A helical minibinder against an acidic surface of DUF6894

A binding site that mixes hydrocarbon with charge poses a double problem: a partner must cover the nonpolar side chains without stranding the charged ones away from water. The DUF6894 domain-containing protein from Microvirga presented such a site, with leucines, isoleucines and phenylalanines lying among aspartates and glutamates.

The target sequence was: MPRYFFNIRDGHDLDEDEEGIELPDLEAARAEALATVEELRDELADAGNIELEITDETGRRLLTVPFFRGGQGGRRR

The starting minibinder, of 89 residues, was: SRRRIREAIARIAELKGELPEAKKRLAEALRELERVQALHAADPGNRAIRRELRKAEVKFIRRYLHYRAVTYNLAMTQLYLARLLAQNQ

In silico complex, binder last:
């Protein structure tokens, strides 16, 4: 079963996942990333620029899921 | 096959041992995030507090992901063991 790494991108800073999760495929990894974002969104009042960056074992970026949708009310310049 | 069963049992024990610490660290990270959120709400223009807020948010997300990984890997290893035991019947 493939292993996916859920890194946390905060602009220039990257918190790397050292453990990863064995999931059946990329669709499962996407579902897990979306579930994480939905579960934590209410706890993260000011996380507009934070993203989950999912990679495979080789470090290849497979997808990026932002915690907040851009342009949502209160947008600043 | 008996080797794989023994290895699965050992892995389950390892993951079960990790779970209480993962829960504790997640609860600690949430409490700290809530504390810094209150400081930020009281002083929204303070750049040092905004920096601490972002650090607390990243740590909380990391602790959540780690807890979720331990929980998921435990469940999957338990299912694997159950499958091995059924095959060994």

All structures and binding outcomes described here were computed rather than measured. Each variant was made by editing the working design, meaning the best binder so far.

The first variant put methionine in place of Ile61, which reached from the binder's second helix into a nonpolar pocket formed by target Ile8, Leu40, Leu44, Ile50 and Phe67. As a result, predicted affinity was neither gained nor lost. Methionine touched the same residues, probably because its flexible chain could follow the same contour. Isoleucine stayed.

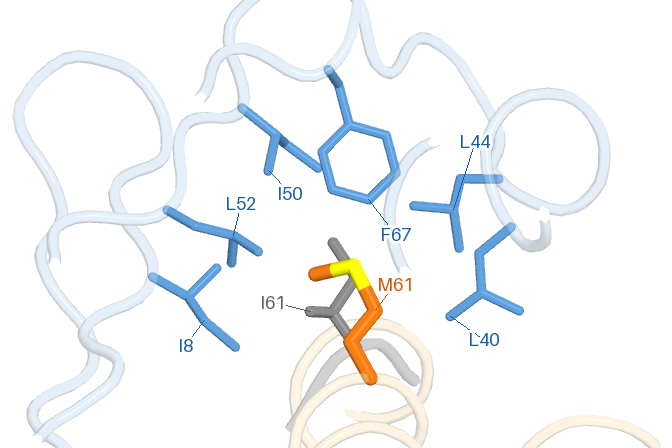
Methionine (orange) in place of Ile61 (gray), among target Ile8, Leu40, Leu44, Ile50 and Phe67 (blue). These views use one predicted model apiece and draw its polar contacts as dashes; some don't hold up in repeat predictions, and the text doesn't count them.

Next came methionine in place of Gln37, a first-helix residue hydrogen-bonded to the backbone of target Glu43, and histidine in place of Arg54, which paired with target Asp10 and touched Ile50. The computed call was no difference, and neither edit was kept. Met37 only grazed the target, while His54 hydrogen-bonded to Asp10, perhaps compensating for the lost salt bridge.

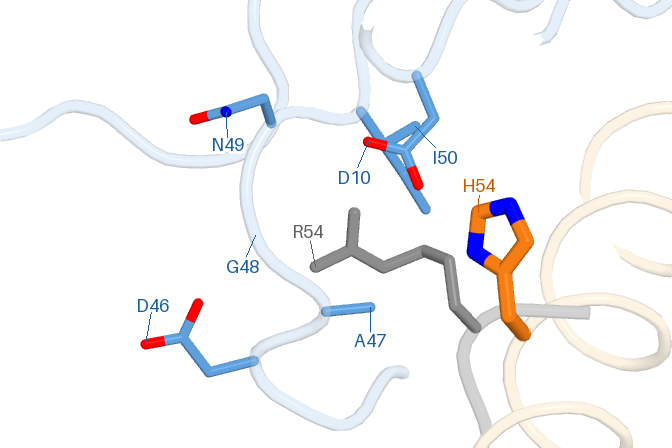
Histidine in place of Arg54, near target Asp10 and Ile50.

Asparagine in place of Arg68 removed a side chain that formed a salt bridge with target Glu32. In silico, affinity was unaltered, and arginine remained. Asn68 hydrogen-bonded to the same glutamate, suggesting that a neutral donor could serve there.

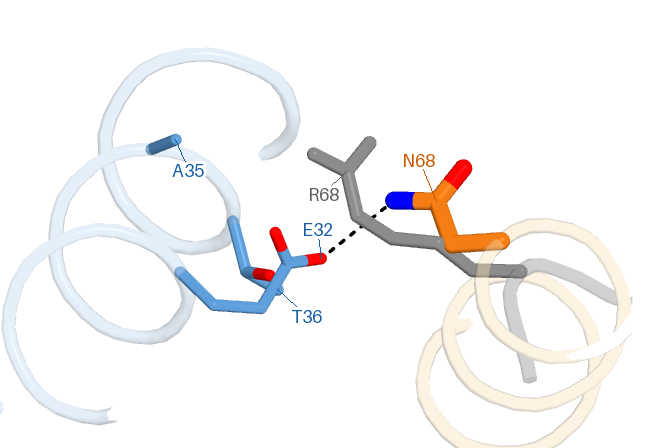
Asparagine in place of Arg68, beside target Glu32, Ala35 and Thr36.

Serine in place of the pocket residue Ile61 was combined with histidine in place of Leu65, which lay against target Phe6, Ile8 and Thr36. What this variant did to predicted binding was reduce it greatly. The binder shifted, Ser61 touched only target Leu40, and His65 hydrogen-bonded to target Glu32, Thr36 and Glu39. Those bonds apparently could not repay the lost nonpolar packing.

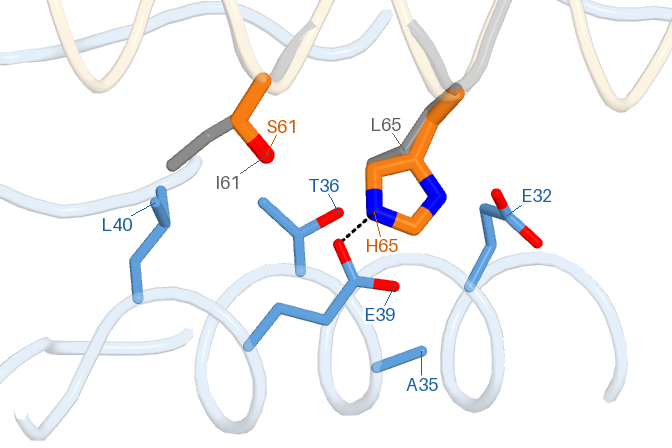
Histidine in place of Leu65 and serine in place of Ile61, near target Glu32, Thr36 and Leu40, with the old binder laid onto the new pose.

Histidine in place of Arg54, the partner of target Asp10, was then tried alone. Modelled affinity was retained, and the working design stood. His54 again hydrogen-bonded to Asp10 and touched target Ile50, so the salt bridge seemed dispensable.

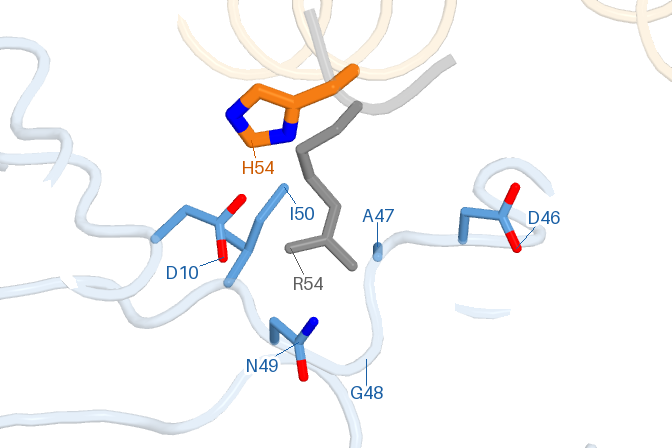
Histidine in place of Arg54, with target Asp10, Asp46 and Ile50.

Another variant had valine in place of Glu57, phenylalanine in place of Arg62 and aspartate in place of Arg68. Glu57 had rested on target Leu44 and Ala47, and Arg68 had paired with target Glu32. Arg62 had formed salt bridges with target Asp15 and Asp17 and hydrogen bonds to the target backbone. With these edits, much predicted affinity was lost. No reliable bound structure emerged, but removing arginines and adding an aspartate plausibly suited this acidic surface poorly.

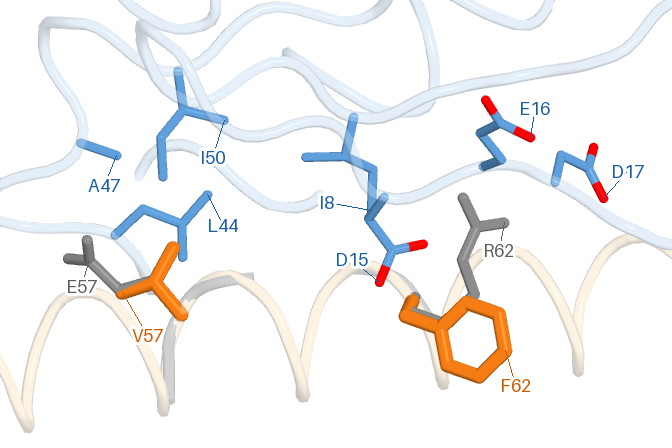
Phenylalanine in place of Arg62 and valine in place of Glu57, laid onto the earlier pose near target Asp15, Asp17 and Leu44.

Arginine in place of Glu34, which sat on the first helix near the like charge of target Glu43, came with asparagine in place of Phe60, which covered target Leu40, Glu43 and Leu44. The prediction was for better binding, and this became the working design. Arg34 formed a salt bridge with Glu43, whereas Asn60 scarcely reached Leu40. Turning repulsion into attraction was the likelier cause, although neither edit was tested alone.

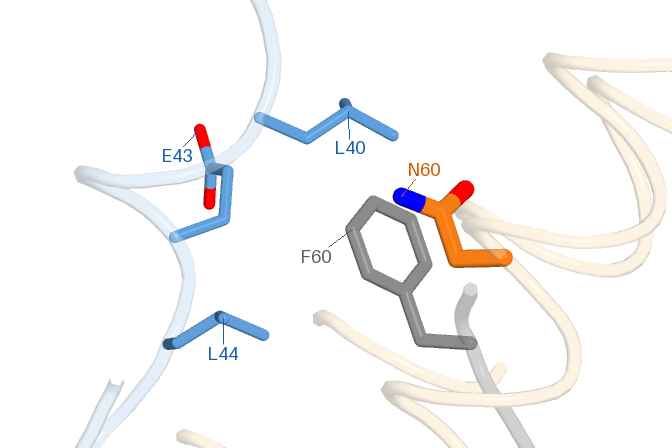
Asparagine in place of Phe60, facing target Leu40, Glu43 and Leu44.

Serine was put in place of Arg54, which now bonded to the backbone of target Asp46 besides contacting Asp10 and Ile50. In silico, the edit raised affinity, and it was carried forward. Ser54 hydrogen-bonded to Asp10, while binder Ile61 regained contact with target Leu44 and Ile50, and binder Glu57 also reached Ile50. A side chain smaller than arginine or histidine may have let the helix settle more closely.

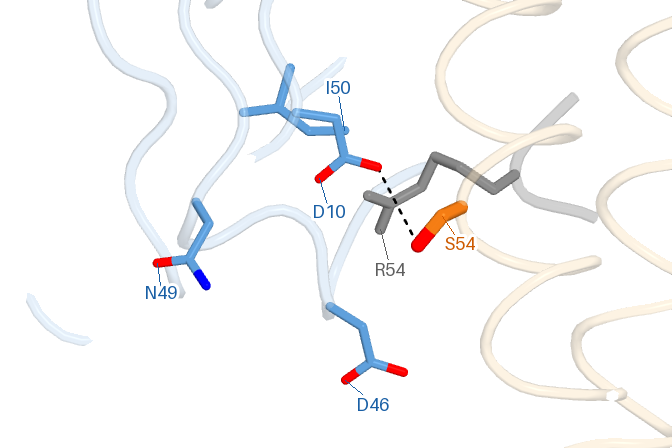
Serine in place of Arg54, near target Asp10, Asp46 and Ile50.

Glutamine in place of Arg50, which had no lasting target contact, accompanied phenylalanine in place of Asn60, which brushed target Leu40 and Leu44. What the pair did to expected binding was essentially nothing, and it was set aside. Phe60 again covered target Leu40, Glu43 and Leu44, and the contacts did not explain why this brought no benefit.

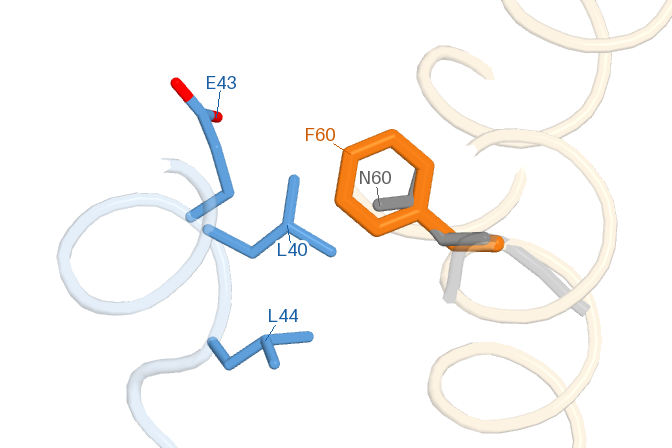
Phenylalanine in place of Asn60, against target Leu40, Glu43 and Leu44.

The next variant had phenylalanine in place of Glu57, leucine in place of Val58 and phenylalanine in place of Ile61. Glu57 had touched target Leu44 and Ile50, Val58 had touched target Ile8 and Asp15, and Ile61 had occupied the pocket. Predicted affinity diminished relative to the working design. The pose shifted: Phe57 met target Glu43 and Leu44, Leu58 kept valine's partners, and Phe61 reached target Thr36, Val37 and Leu52 but left Leu44 and Ile50. The combined bulk probably prevented the original fit.

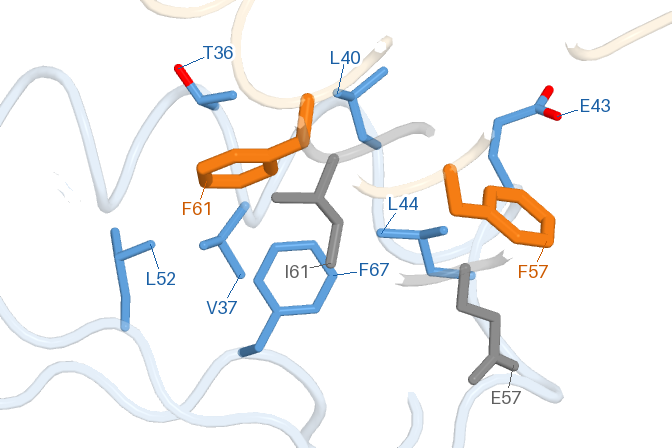
Phenylalanines in place of Ile61 and Glu57, among target Leu40, Glu43, Leu44, Leu52 and Phe67.

Arginine in place of Tyr67 changed a second-helix position with no consistent target partner. Computed affinity neither rose nor fell as a result, so tyrosine stayed. Arg67 likewise found no partner, which probably left its charge little to contribute.

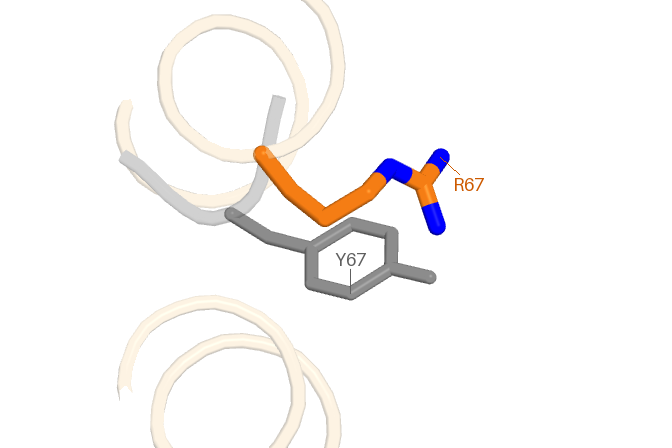
Arginine in place of Tyr67, with no target residue close enough to draw.

Asparagine in place of Val58, which lay on target Ile8 and Asp15, was paired with glutamine in place of Asn73, which skimmed target Ile21. The call on predicted binding was worse. Asn58 hydrogen-bonded to Asp15 and Gln73 to the backbone of target Glu22, but binder Ile61 lost target Leu44 and Ile50. The new bonds may have come at the expense of pocket packing.

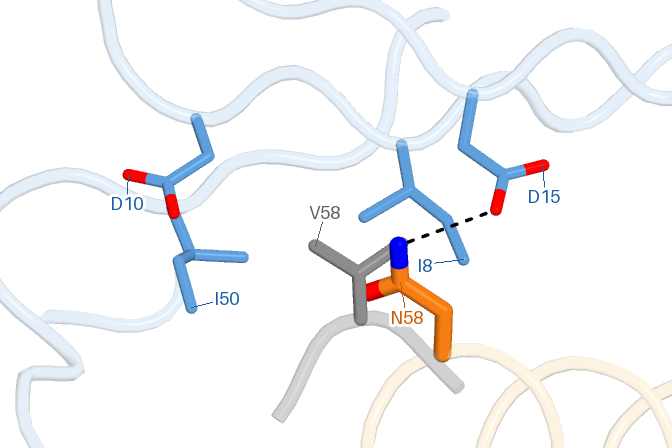
Asparagine in place of Val58, beside target Ile8 and Asp15.

Phenylalanine in place of Leu33, valine in place of Arg68 and glycine in place of Ala69 came together. Leu33 had grazed target Glu43 and Leu44, Arg68 had paired with target Glu32, and Ala69 had touched target Ile21. In silico, affinity fell sharply. Phe33 lay against Glu43 and Leu44, Val68 touched Glu32 without a salt bridge, and Gly69 traded Ile21 for a backbone hydrogen bond to Glu32. Lost charge pairing and a helix loosened by glycine could both have contributed.

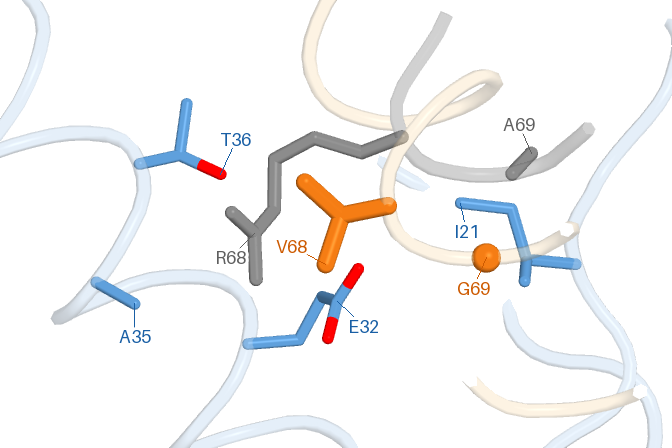
Valine in place of Arg68 and glycine in place of Ala69, near target Ile21 and Glu32.

Alanine in place of Tyr64, which covered target Thr36, Glu39 and Leu40, joined phenylalanine in place of the lightly engaged Asn60 and arginine in place of the unengaged Tyr67. What this variant did to modelled binding was improve it, and it became the working design. Phe60 covered target Leu40, Glu43 and Leu44, Ala64 kept Leu40, and Arg67 formed a salt bridge with Glu39. Since Phe60 and Arg67 had brought no gain in separate variants, removing the ring at position 64 may have opened Glu39 to the arginine.

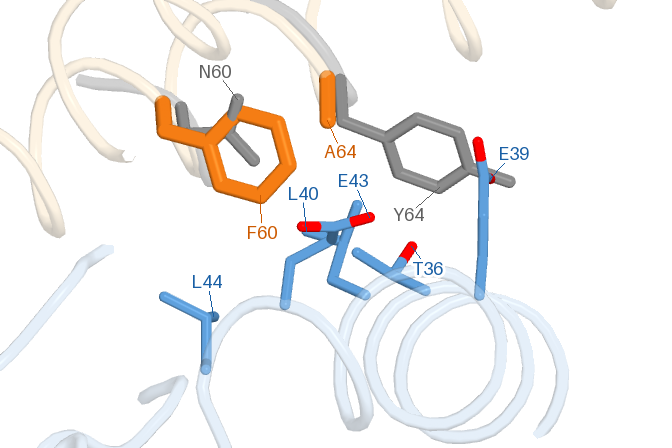
Phenylalanine in place of Asn60 and alanine in place of Tyr64, along target Thr36, Glu39, Leu40 and Leu44.

Leucine in place of Ile61 exchanged the pocket residue for its isomer. Predicted affinity was greatly diminished. Leu61 touched only target Ile8 and Leu52, giving up Leu40, Leu44, Ile50 and Phe67. Because unbranched methionine had been tolerated earlier, the position of the branch seemed to matter more than nonpolar character alone.

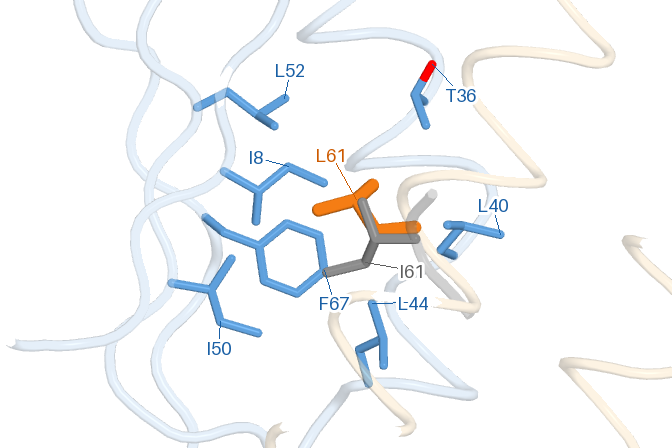
Leucine in place of Ile61, among target Ile8, Leu40, Leu44, Leu52 and Phe67.

Tryptophan was put in place of Glu57, which rested on target Leu44 and Ile50. The result was a large loss of predicted affinity. Trp57 kept both partners and added target Asp46 and Ala47, so the contacts alone did not explain the loss, though the ring may have crowded that loop.

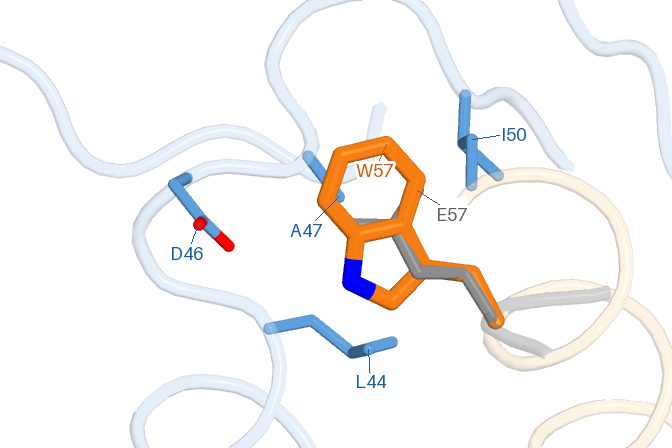
Tryptophan in place of Glu57, beside target Leu44, Asp46, Ala47 and Ile50.

The best design overall carried Arg34, Ser54, Ala64 and Arg67, with the original Phe60 restored. It had a confidently modelled interface and was predicted to bind far better than the start.

Its sequence was: SRRRIREAIARIAELKGELPEAKKRLAEALRELRRVQALHAADPGNRAIRRELSKAEVKFIRRALHRRAVTYNLAMTQLYLARLLAQNQ

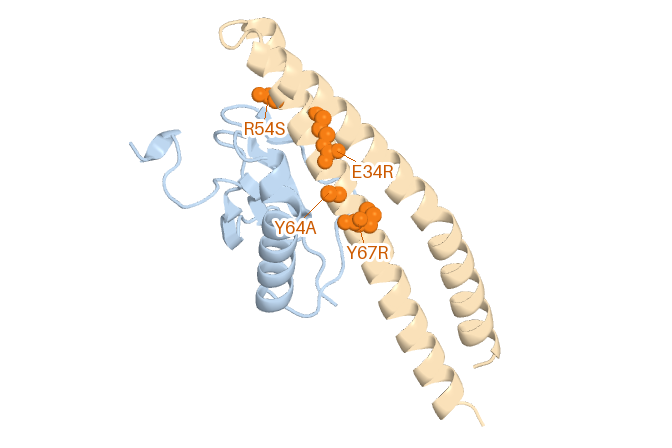
The final complex, with the target pale blue, the binder pale orange and side chains that differ from the start as orange spheres.

The predictions favored a closely fitted nonpolar center on the binder's second helix, with isoleucine at 61 (methionine was tolerated) flanked by Val58, Phe60 and Leu65, and Tyr72 farther along against target Ile21 and Leu23. Around it they favored binder arginines facing target carboxylates: Arg34 with Glu43, Arg62 with Asp15 and Asp17, Arg67 with Glu39, and Arg68 with Glu32 and Glu39, although asparagine had also served at 68. Small residues suited position 54 and, alongside Phe60 and Arg67, position 64. The predictions disfavored leucine at 61 and tryptophan at 57, as well as combined edits that enlarged the center, made it polar, or stripped arginines from its rim.